Scientist: The target is a hemerythrin-like domain-containing protein from Neisseriaceae, and the site is a mostly helical surface. The binder is a nanobody.

Target: MKPLKRHPTLVPLSQEHHHTLALCTRILREPNANHQTDITAHFIDLEKHFLKEETLFAPLWDKLPDATLRQRFEHEHATLRQLFREAQFDDAQWNQTFATLLRDHARFEERELFEALAKYALPPIQAA

Starting binder: QLQLVESGGGLVQAGGSLRLSCTASGRPFYMGWFRQGPGKEREFVARIIVGTGLPYYADSVKGRFTISRDNAKNTLYLQMNSLKSEDTAVYYCAASKSASGFGTGFPDSWGKGTRVTVSS

Structure prediction before any mutation:
């Protein structure tokens, strides 16, 4: 499967979301299991991913007509960082909460935020 | 559809305290509080993640307000200390069934609100 019409600037971020969604699927299939090794390793990459997004999007937010997209983005990044700092890797409710939010955040970015950024804030897609 | 019922609003002197309560008819992903002051837009105050109990606060209330939840009673609380005149507002309990949308001011369910008036 390939991302249809994903803006080239966003393609690397979308590719990183594939790994995130795969992790979320594994956790949600077995919420009673301890996923500490997988989550900890993934979160190192996820923090880098968050920083790239925050840096890239900072000058773009004012170009979006819907301010709620920024609000959701910032809240969910803060909430995911909080969940990791307070991790309870052997608790099914924590596992389910973390994975559900992380999955839905990645989906929000793919389905709503990246589409809005491509439409309103990033240069038109180039023929290359 | 969640039903949310607030209580605990009232008149209080500046520097005083109030505790708001909200009883919910189900188990959402987020519960929290918004408020709307006179002539102002509705604004986020605080939320709790139901599954973990982790709170998150707007900067204007950090250190003064505490959100908590009694899971057995399915009741959300907002302890408001060191109240200021600018805290005068109608306070709305709010909830979202999904992980999405709460921090944007578009929760799935709203209470009718409870009025808090802080007099100087």
């Amino acid at each position: 499967m390939k991302p249809l019409k994903r803006h080239p600037t966003l393609v690397p971020l979308s590719q990183e979301h594939h790994h995130t969604l795969a992790l979320c699927t594994r956790i949600l299939r077995e919420p009673n299991a301890n996923h500490q090794t997988d989550i900890t390793a993934h979160f190192i990459d996820l923090e880098k991913h968050f920083l790239k997004e925050e840096t890239l999007f900072a000058p773009l937010w004012d170009k979006l007509p819907d301010a709620t997209l920024r609000q959701r983005f910032e809240h969910e990044h803060a909430t995911l960082r909080q969940l990791f700092r307070e991790a309870q890797f052997d608790d099914a409710q924590w596992n389910q909460t973390f994975a559900t939010l992380l999955r839905d955040h990645a989906r929000f970015e793919e389905r709503e935020l990246f589409e809005a950024l491509a439409k309103y804030a990033l240069p038109p897609i180039q023929a290359a | 559809q969640l039903q949310l019922v607030e209580s605990g609003g009232g008149l209080v002197q500046a520097g005083g305290s109030l505790r708001l309560s909200c009883t919910a008819s189900g188990r959402p992903f987020y519960m929290g509080w918004f408020r709307q002051g006179p002539g102002k837009e509705r604004e986020f105050v605080a939320r709790i993640i139901v599954g973990t109990g982790l709170p998150y606060y707007a900067d204007s209330v950090k250190g003064r307000f505490t959100i908590s939840r009694d899971n057995a009673k399915n009741t959300l609380y907002l302890q408001m200390n060191s109240l200021k005149s600018e805290d005068t507002a109608v306070y709305y309990c709010a909830a979202s069934k999904s992980a999405s949308g709460f921090g944007t001011g578009f929760p799935d369910s709203w209470g009718k609100g409870t009025r808090v008036t802080v007099s100087s």

How do they meet?

Colleague: Every structure and outcome here is predicted from modeled complexes, not measured. Numbering runs sequentially along each chain, without an antibody scheme. The nanobody uses all three binding loops, CDR1 to CDR3. They reach nonpolar target residues such as Leu83, Trp94 and Leu101, and polar ones such as Thr79, Gln82 and Asp104.

Scientist: The first candidate has two swaps in the binder's CDR2, Ile49Val and Leu54Val. How does it fare?

Colleague: It scores below the starting design. Ile49 originally rests against target Thr79 and Leu83, and Leu54 against target Gln82, Leu83 and Glu86. Each valine is one carbon smaller, which may loosen that packing, but the candidate has no reliable pose to inspect.

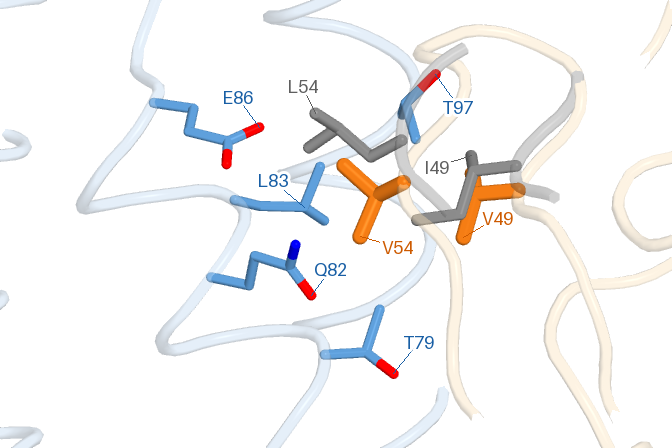
Leu54Val and Ile49Val near target Thr79, Gln82 and Leu83, with old side chains gray, new ones orange and target residues blue. Dashes in these pictures mark polar contacts in a single prediction; the text counts only contacts that most of the models share.

Scientist: What about Ser100Asn and Thr104Asp in CDR3?

Colleague: That pair ranks worse than the start. Binder Ser100 only grazes target Arg72 and Glu76, while Thr104 lies against target Thr68, Gln71 and Arg72. An aspartate could pair with that arginine, but no convincing arrangement emerges. Stripping water from the new charge may cost too much.

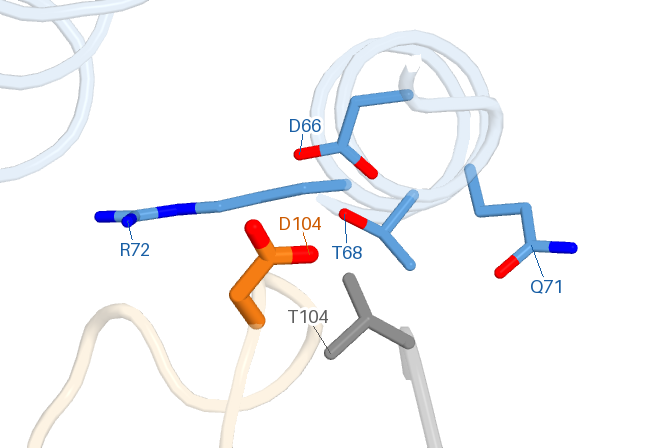
Thr104Asp laid onto the earlier pose, beside target Thr68, Gln71 and Arg72.

Scientist: And Arg27Tyr in CDR1, with Ser100Tyr?

Colleague: It is a far poorer predicted binder than the start, and its placement is uncertain. Arg27 donates a hydrogen bond to target Gln93 that tyrosine may not reproduce, and a ring replacing the small Ser100 could crowd target Arg72 and Glu76.

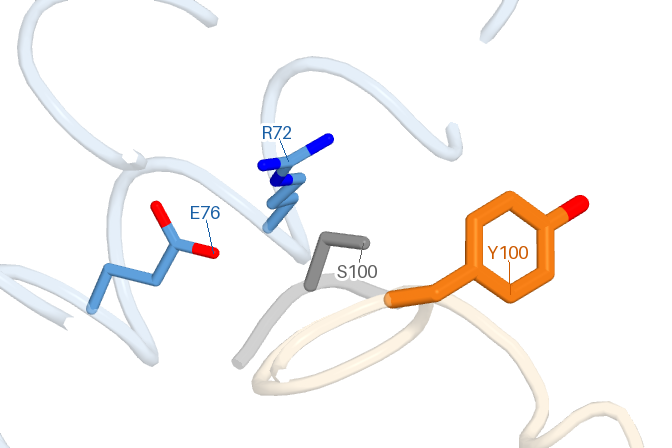
Ser100Tyr laid onto the earlier pose, beside target Arg72 and Glu76.

Scientist: What do Phe29Ser and Leu54Lys do?

Colleague: They are predicted to destabilize the complex, so the starting design stays. The new contacts are unclear, but serine gives up the CDR1 ring that covers target Thr97 and Thr100. Lysine might reach target Glu86, though it also brings a charge near the target's nonpolar Leu83.

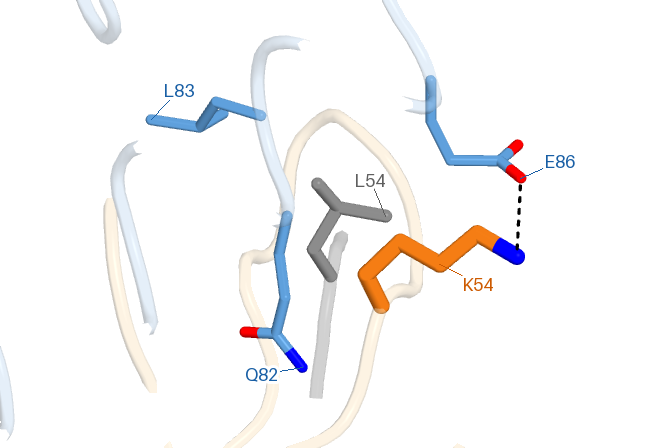
Leu54Lys with target Gln82, Leu83 and Glu86.

Scientist: How about Ala99Ser, Phe102Leu and Phe106Tyr, all in CDR3?

Colleague: This candidate ranks better and becomes the best design so far. Ala99 lies against target Thr100, Leu101 and Asp104; serine keeps the Leu101 contact and adds a hydrogen bond to Asp104, a natural partner for a hydroxyl. Tyr106 settles against target Thr68, which phenylalanine only brushes. Leu102 grazes target His75, whereas Phe102 has no steady partner. These gains plausibly outweigh Ile49's lost packing on target Thr79, though no single swap can take the credit.

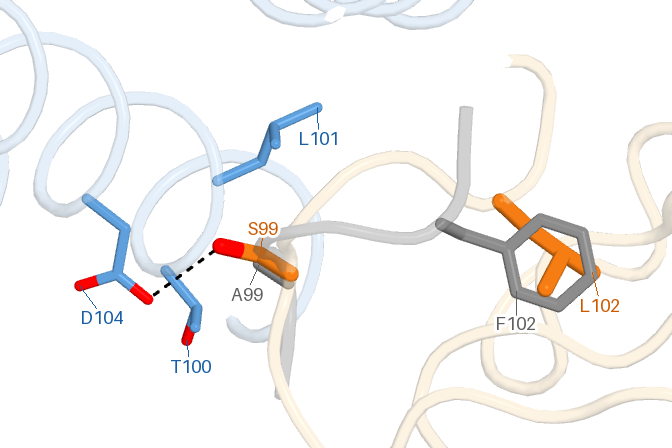
Ala99Ser and Phe102Leu, with target Thr100, Leu101 and Asp104.

Scientist: From there, what happens with Tyr30Leu in CDR1 and Tyr56Phe at the end of CDR2?

Colleague: The result scores below the best design so far. Phe56 rests on target Ala78, where Tyr56 only skims target Gln82. However, Tyr30 packs against target His75 and Leu30 finds no lasting contact, suggesting that a flat ring suits that histidine.

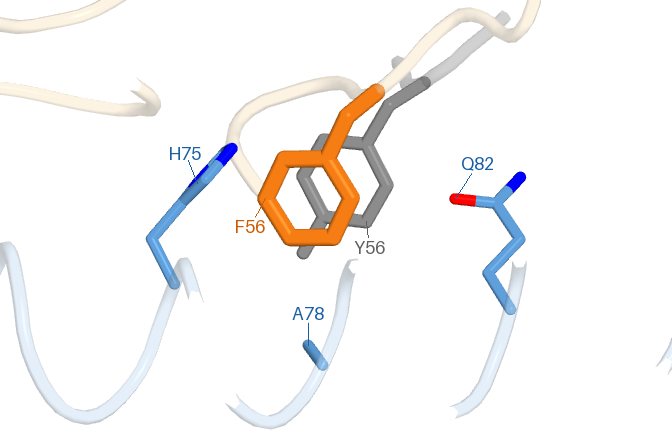
Tyr56Phe with target His75, Ala78 and Gln82.

Scientist: And Tyr30Gln with Thr104Trp?

Colleague: It ranks worse. Gln30 hardly reaches target His75, and Trp104 loses threonine's contact with target Arg72 without finding another, so the extra bulk buys no packing. Binder Phe29 also slips off target Thr100.

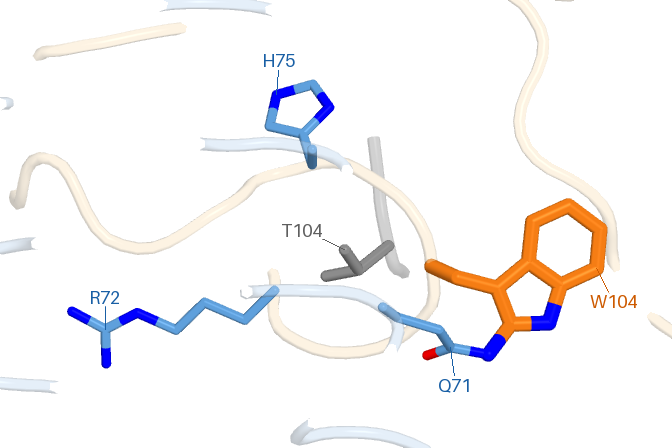
Thr104Trp with target Gln71, Arg72 and His75.

Scientist: What comes of Thr52Leu in CDR2, with Leu102Ile?

Colleague: The pair is predicted to stabilize the complex, and both swaps carry forward. Thr52 contacts target Trp94 and Thr97; leucine keeps both and adds Gln93. Its larger nonpolar surface may suit the tryptophan's surroundings. Binder position 102 merely brushes target His75 either way, though its contribution cannot be separated. The gain comes despite Phe29 and Ile49 losing their packing on target Thr100 and Leu83, respectively.

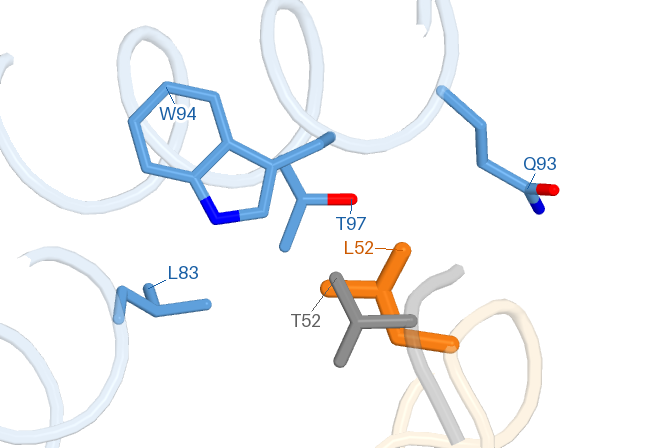
Thr52Leu with target Gln93, Trp94 and Thr97.

Scientist: How do Leu54Val and Gly105Asp compare?

Colleague: They make a poorer predicted binder, and the contacts don't explain why. Val54 retains leucine's partners, target Gln82 and Leu83, and binder Ile49 regains Leu83. Asp105 skims target Thr68, Gln71 and Arg72, where glycine has no steady contact. Perhaps CDR3 benefits from glycine's flexibility.

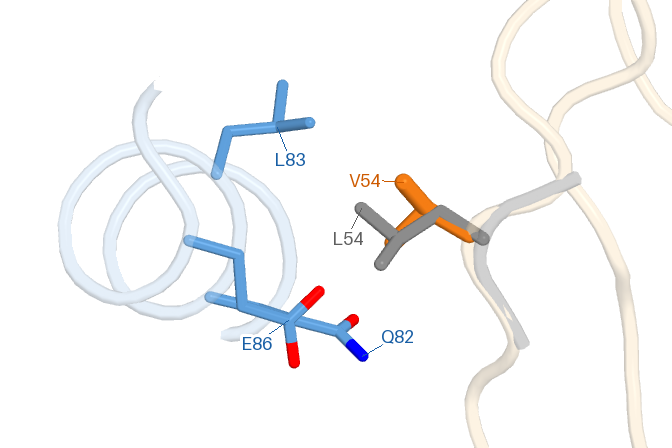
Leu54Val with target Gln82, Leu83 and Glu86.

Scientist: Suppose Ile49Val and Leu54Val come with Ile102Leu?

Colleague: That scores below the best design so far. Both valines lose touch with target Leu83, which Leu54 packs against and Ile49 grazes. Binder position 102 shifts its faint contact from target His75 to Arg72. Shortening both CDR2 side chains probably leaves the target leucine less well covered.

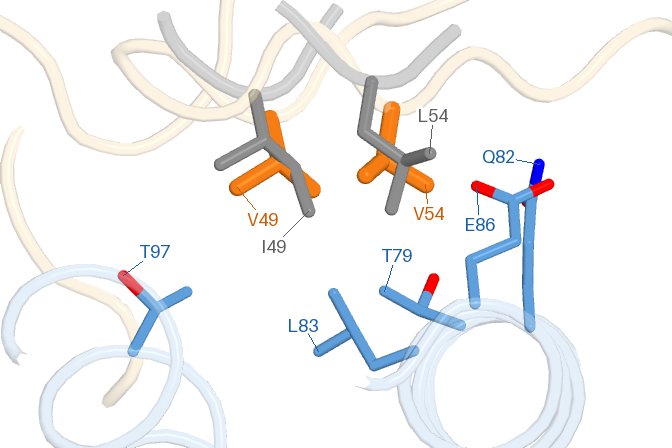
Leu54Val and Ile49Val with target Thr79, Gln82, Leu83 and Thr97.

Scientist: What about Ile49Thr, Leu52Val and Ser100Gly?

Colleague: The candidate ranks far worse. Val52 and Gly100 keep their predecessors' partners, but Thr49 loses isoleucine's light contacts with target Thr79, Leu83 and Thr97. Nearby, binder Arg47 loses its hydrogen bond to target Gln82. Smaller side chains may unsettle CDR2, even though Phe29 regains target Thr100.

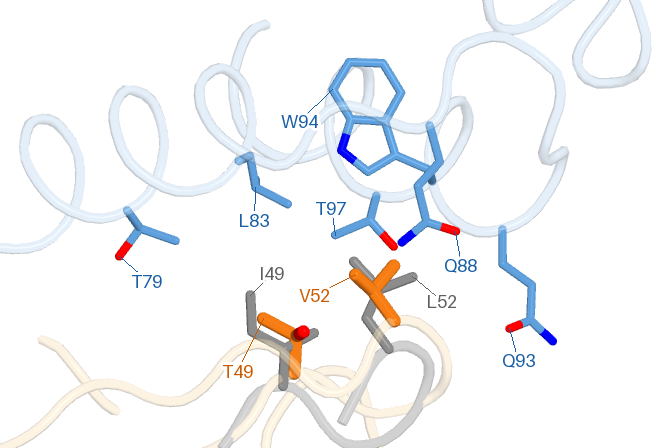
Leu52Val and Ile49Thr with target Thr79, Leu83, Trp94 and Thr97.

Scientist: And Arg47Ser, at the base of CDR2, with Leu52Glu?

Colleague: They are predicted to destabilize the complex greatly. Arg47 hydrogen-bonds to target His75, Thr79 and Gln82, while the short serine keeps only His75. Binder Pro55 also loses its backbone bond to target Gln82. Glu52 bonds to the backbone of target Trp94 and still lies against Trp94 and Thr97, but drops Gln93. Added packing by binder Ile49 and Ser99 apparently cannot offset the losses.

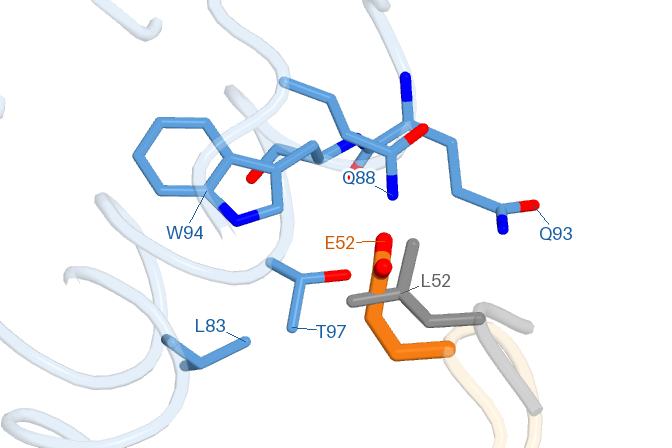
Leu52Glu with target Gln93, Trp94 and Thr97.

Scientist: Where do Tyr30Arg and Tyr106His land?

Colleague: They score far below the best design so far, with no dependable pose. The two tyrosines rest on target His75 and Thr68, respectively. A flexible, charged arginine and a smaller, polar histidine may be poor substitutes for those broad rings.

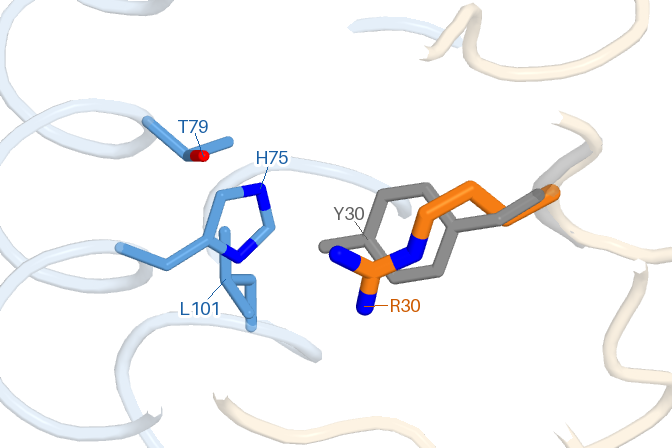
Tyr30Arg laid onto the earlier pose, near target His75, Thr79 and Leu101.

Scientist: What follows from Arg47Leu, Gly51Tyr and Leu54Ser?

Colleague: A much poorer predicted binder, which cannot be placed with confidence. Leucine's side chain cannot make arginine's hydrogen bonds, and serine offers little surface to target Gln82 and Leu83. Tyrosine also adds bulk where Gly51 just reaches target Gln93. Any of these could contribute.

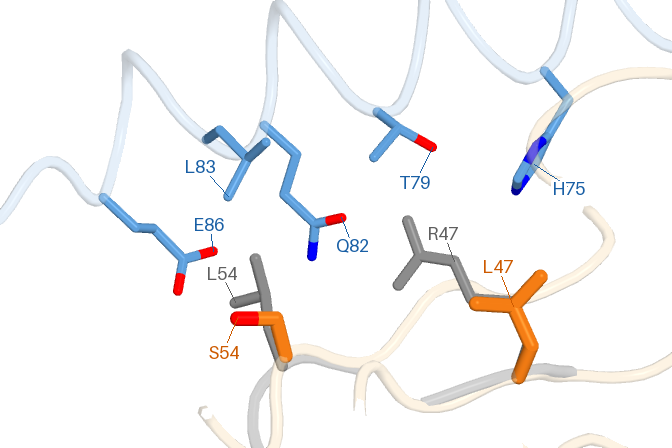
Leu54Ser and Arg47Leu laid onto the earlier pose, near target His75, Thr79, Gln82 and Leu83.

Scientist: How about Arg47Tyr with Thr104Val?

Colleague: It ranks far worse, and its pose is unresolved. Thr104 by now only grazes target Gln71, so the arginine is the likelier loss. Tyrosine's lone hydroxyl probably cannot span target His75, Thr79 and Gln82 as arginine can.

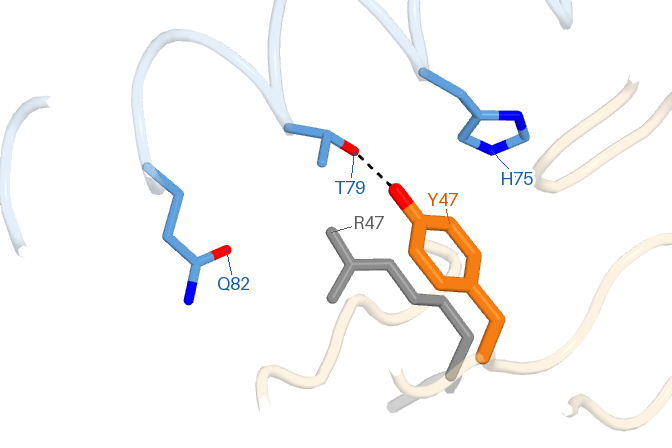
Arg47Tyr with target His75, Thr79 and Gln82.

Scientist: And Ser100Gly with Thr104Ser?

Colleague: This one scores above the best design so far and replaces it. Gly100 brushes target Arg72 and Glu76 just as serine does, and Ser104 adds faint contacts with target Thr68 and Arg72 alongside Gln71. That hardly explains the gain, although smaller residues might let CDR3 settle more easily against the helix.

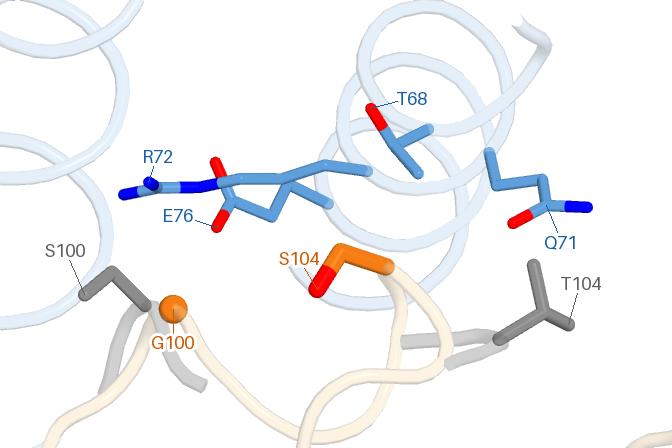
Thr104Ser and Ser100Gly near target Thr68, Gln71, Arg72 and Glu76, with the old binder laid onto the new pose.

Scientist: What do Ile102Phe and Ser104Glu give?

Colleague: A poorer predicted binder, which the contacts don't account for. Phe102 firms up a faint contact with target His75, and Glu104 replaces serine's light touches with a hydrogen bond to target Gln71. The binder's Gly101 backbone also bonds to target Glu76, and Tyr106 reaches target Arg72. Loop strain or the cost of burying a charge could outweigh all that.

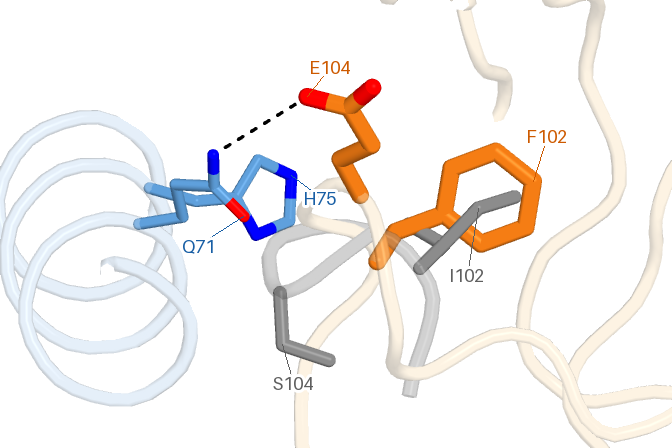
Ser104Glu and Ile102Phe near target Gln71 and His75, with the old binder laid onto the new pose.

Scientist: What about Arg47Tyr with Ile49Gln?

Colleague: The pair is predicted to destabilize the complex severely, leaving no trustworthy pose. It removes the arginine that bonds to target His75, Thr79 and Gln82, and puts a polar amide where Ile49 now rests on target Leu83. Both changes plausibly hurt.

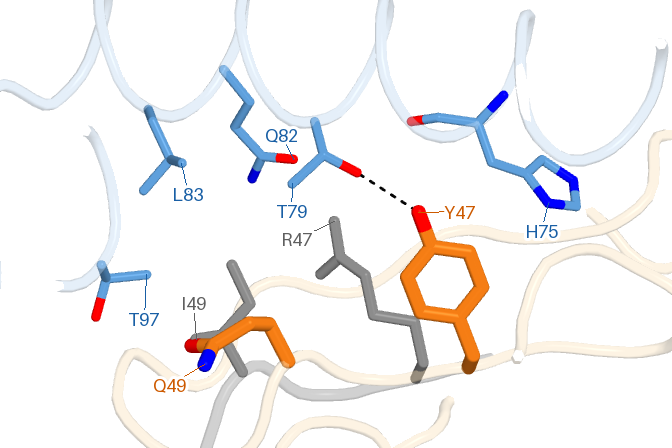
Arg47Tyr and Ile49Gln with target His75, Thr79, Gln82 and Leu83.

Scientist: Which design is best overall?

Colleague: The one that differs from the start by Thr52Leu, Ala99Ser, Ser100Gly, Phe102Ile, Thr104Ser and Phe106Tyr. It ranks far better than the starting design, and its interface is predicted with confidence.

Final binder: QLQLVESGGGLVQAGGSLRLSCTASGRPFYMGWFRQGPGKEREFVARIIVGLGLPYYADSVKGRFTISRDNAKNTLYLQMNSLKSEDTAVYYCAASKSSGGIGSGYPDSWGKGTRVTVSS

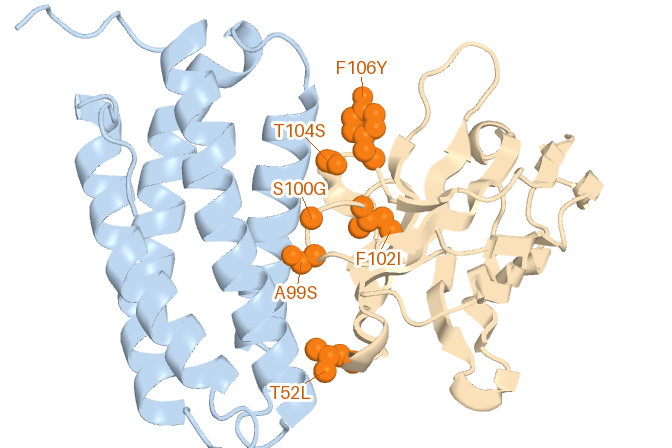
The whole final complex, with the target pale blue, the binder pale orange and side chains that differ from the start as orange spheres.

Scientist: So what does this target want from a binder?

Colleague: The predictions favor a hydrogen-bonding center surrounded by close packing. Binder Arg47 bonds to target His75, Thr79 and Gln82, supported by the Pro55 backbone, and every candidate that replaces the arginine ranks far worse. Around it, they favor sizable aliphatic side chains: Ile49 and Leu54 over target Leu83, and Leu52 against target Gln93, Trp94 and Thr97. Aromatic rings cover further ground, with Phe29 on target Thr97, Tyr30 and Tyr56 on target His75, and Tyr106 on target Thr68.

Elsewhere in CDR3, the favored design uses a small hydroxyl, Ser99, to meet target Asp104, and keeps binder positions 100, 104 and 105 small and uncharged. Because the swaps come in groups, each preference is an inference. Together, the predictions argue against shortening the CDR2 side chains or making them polar, removing the CDR1 rings, and adding bulk or charge at those small CDR3 positions, even when doing so creates new contacts.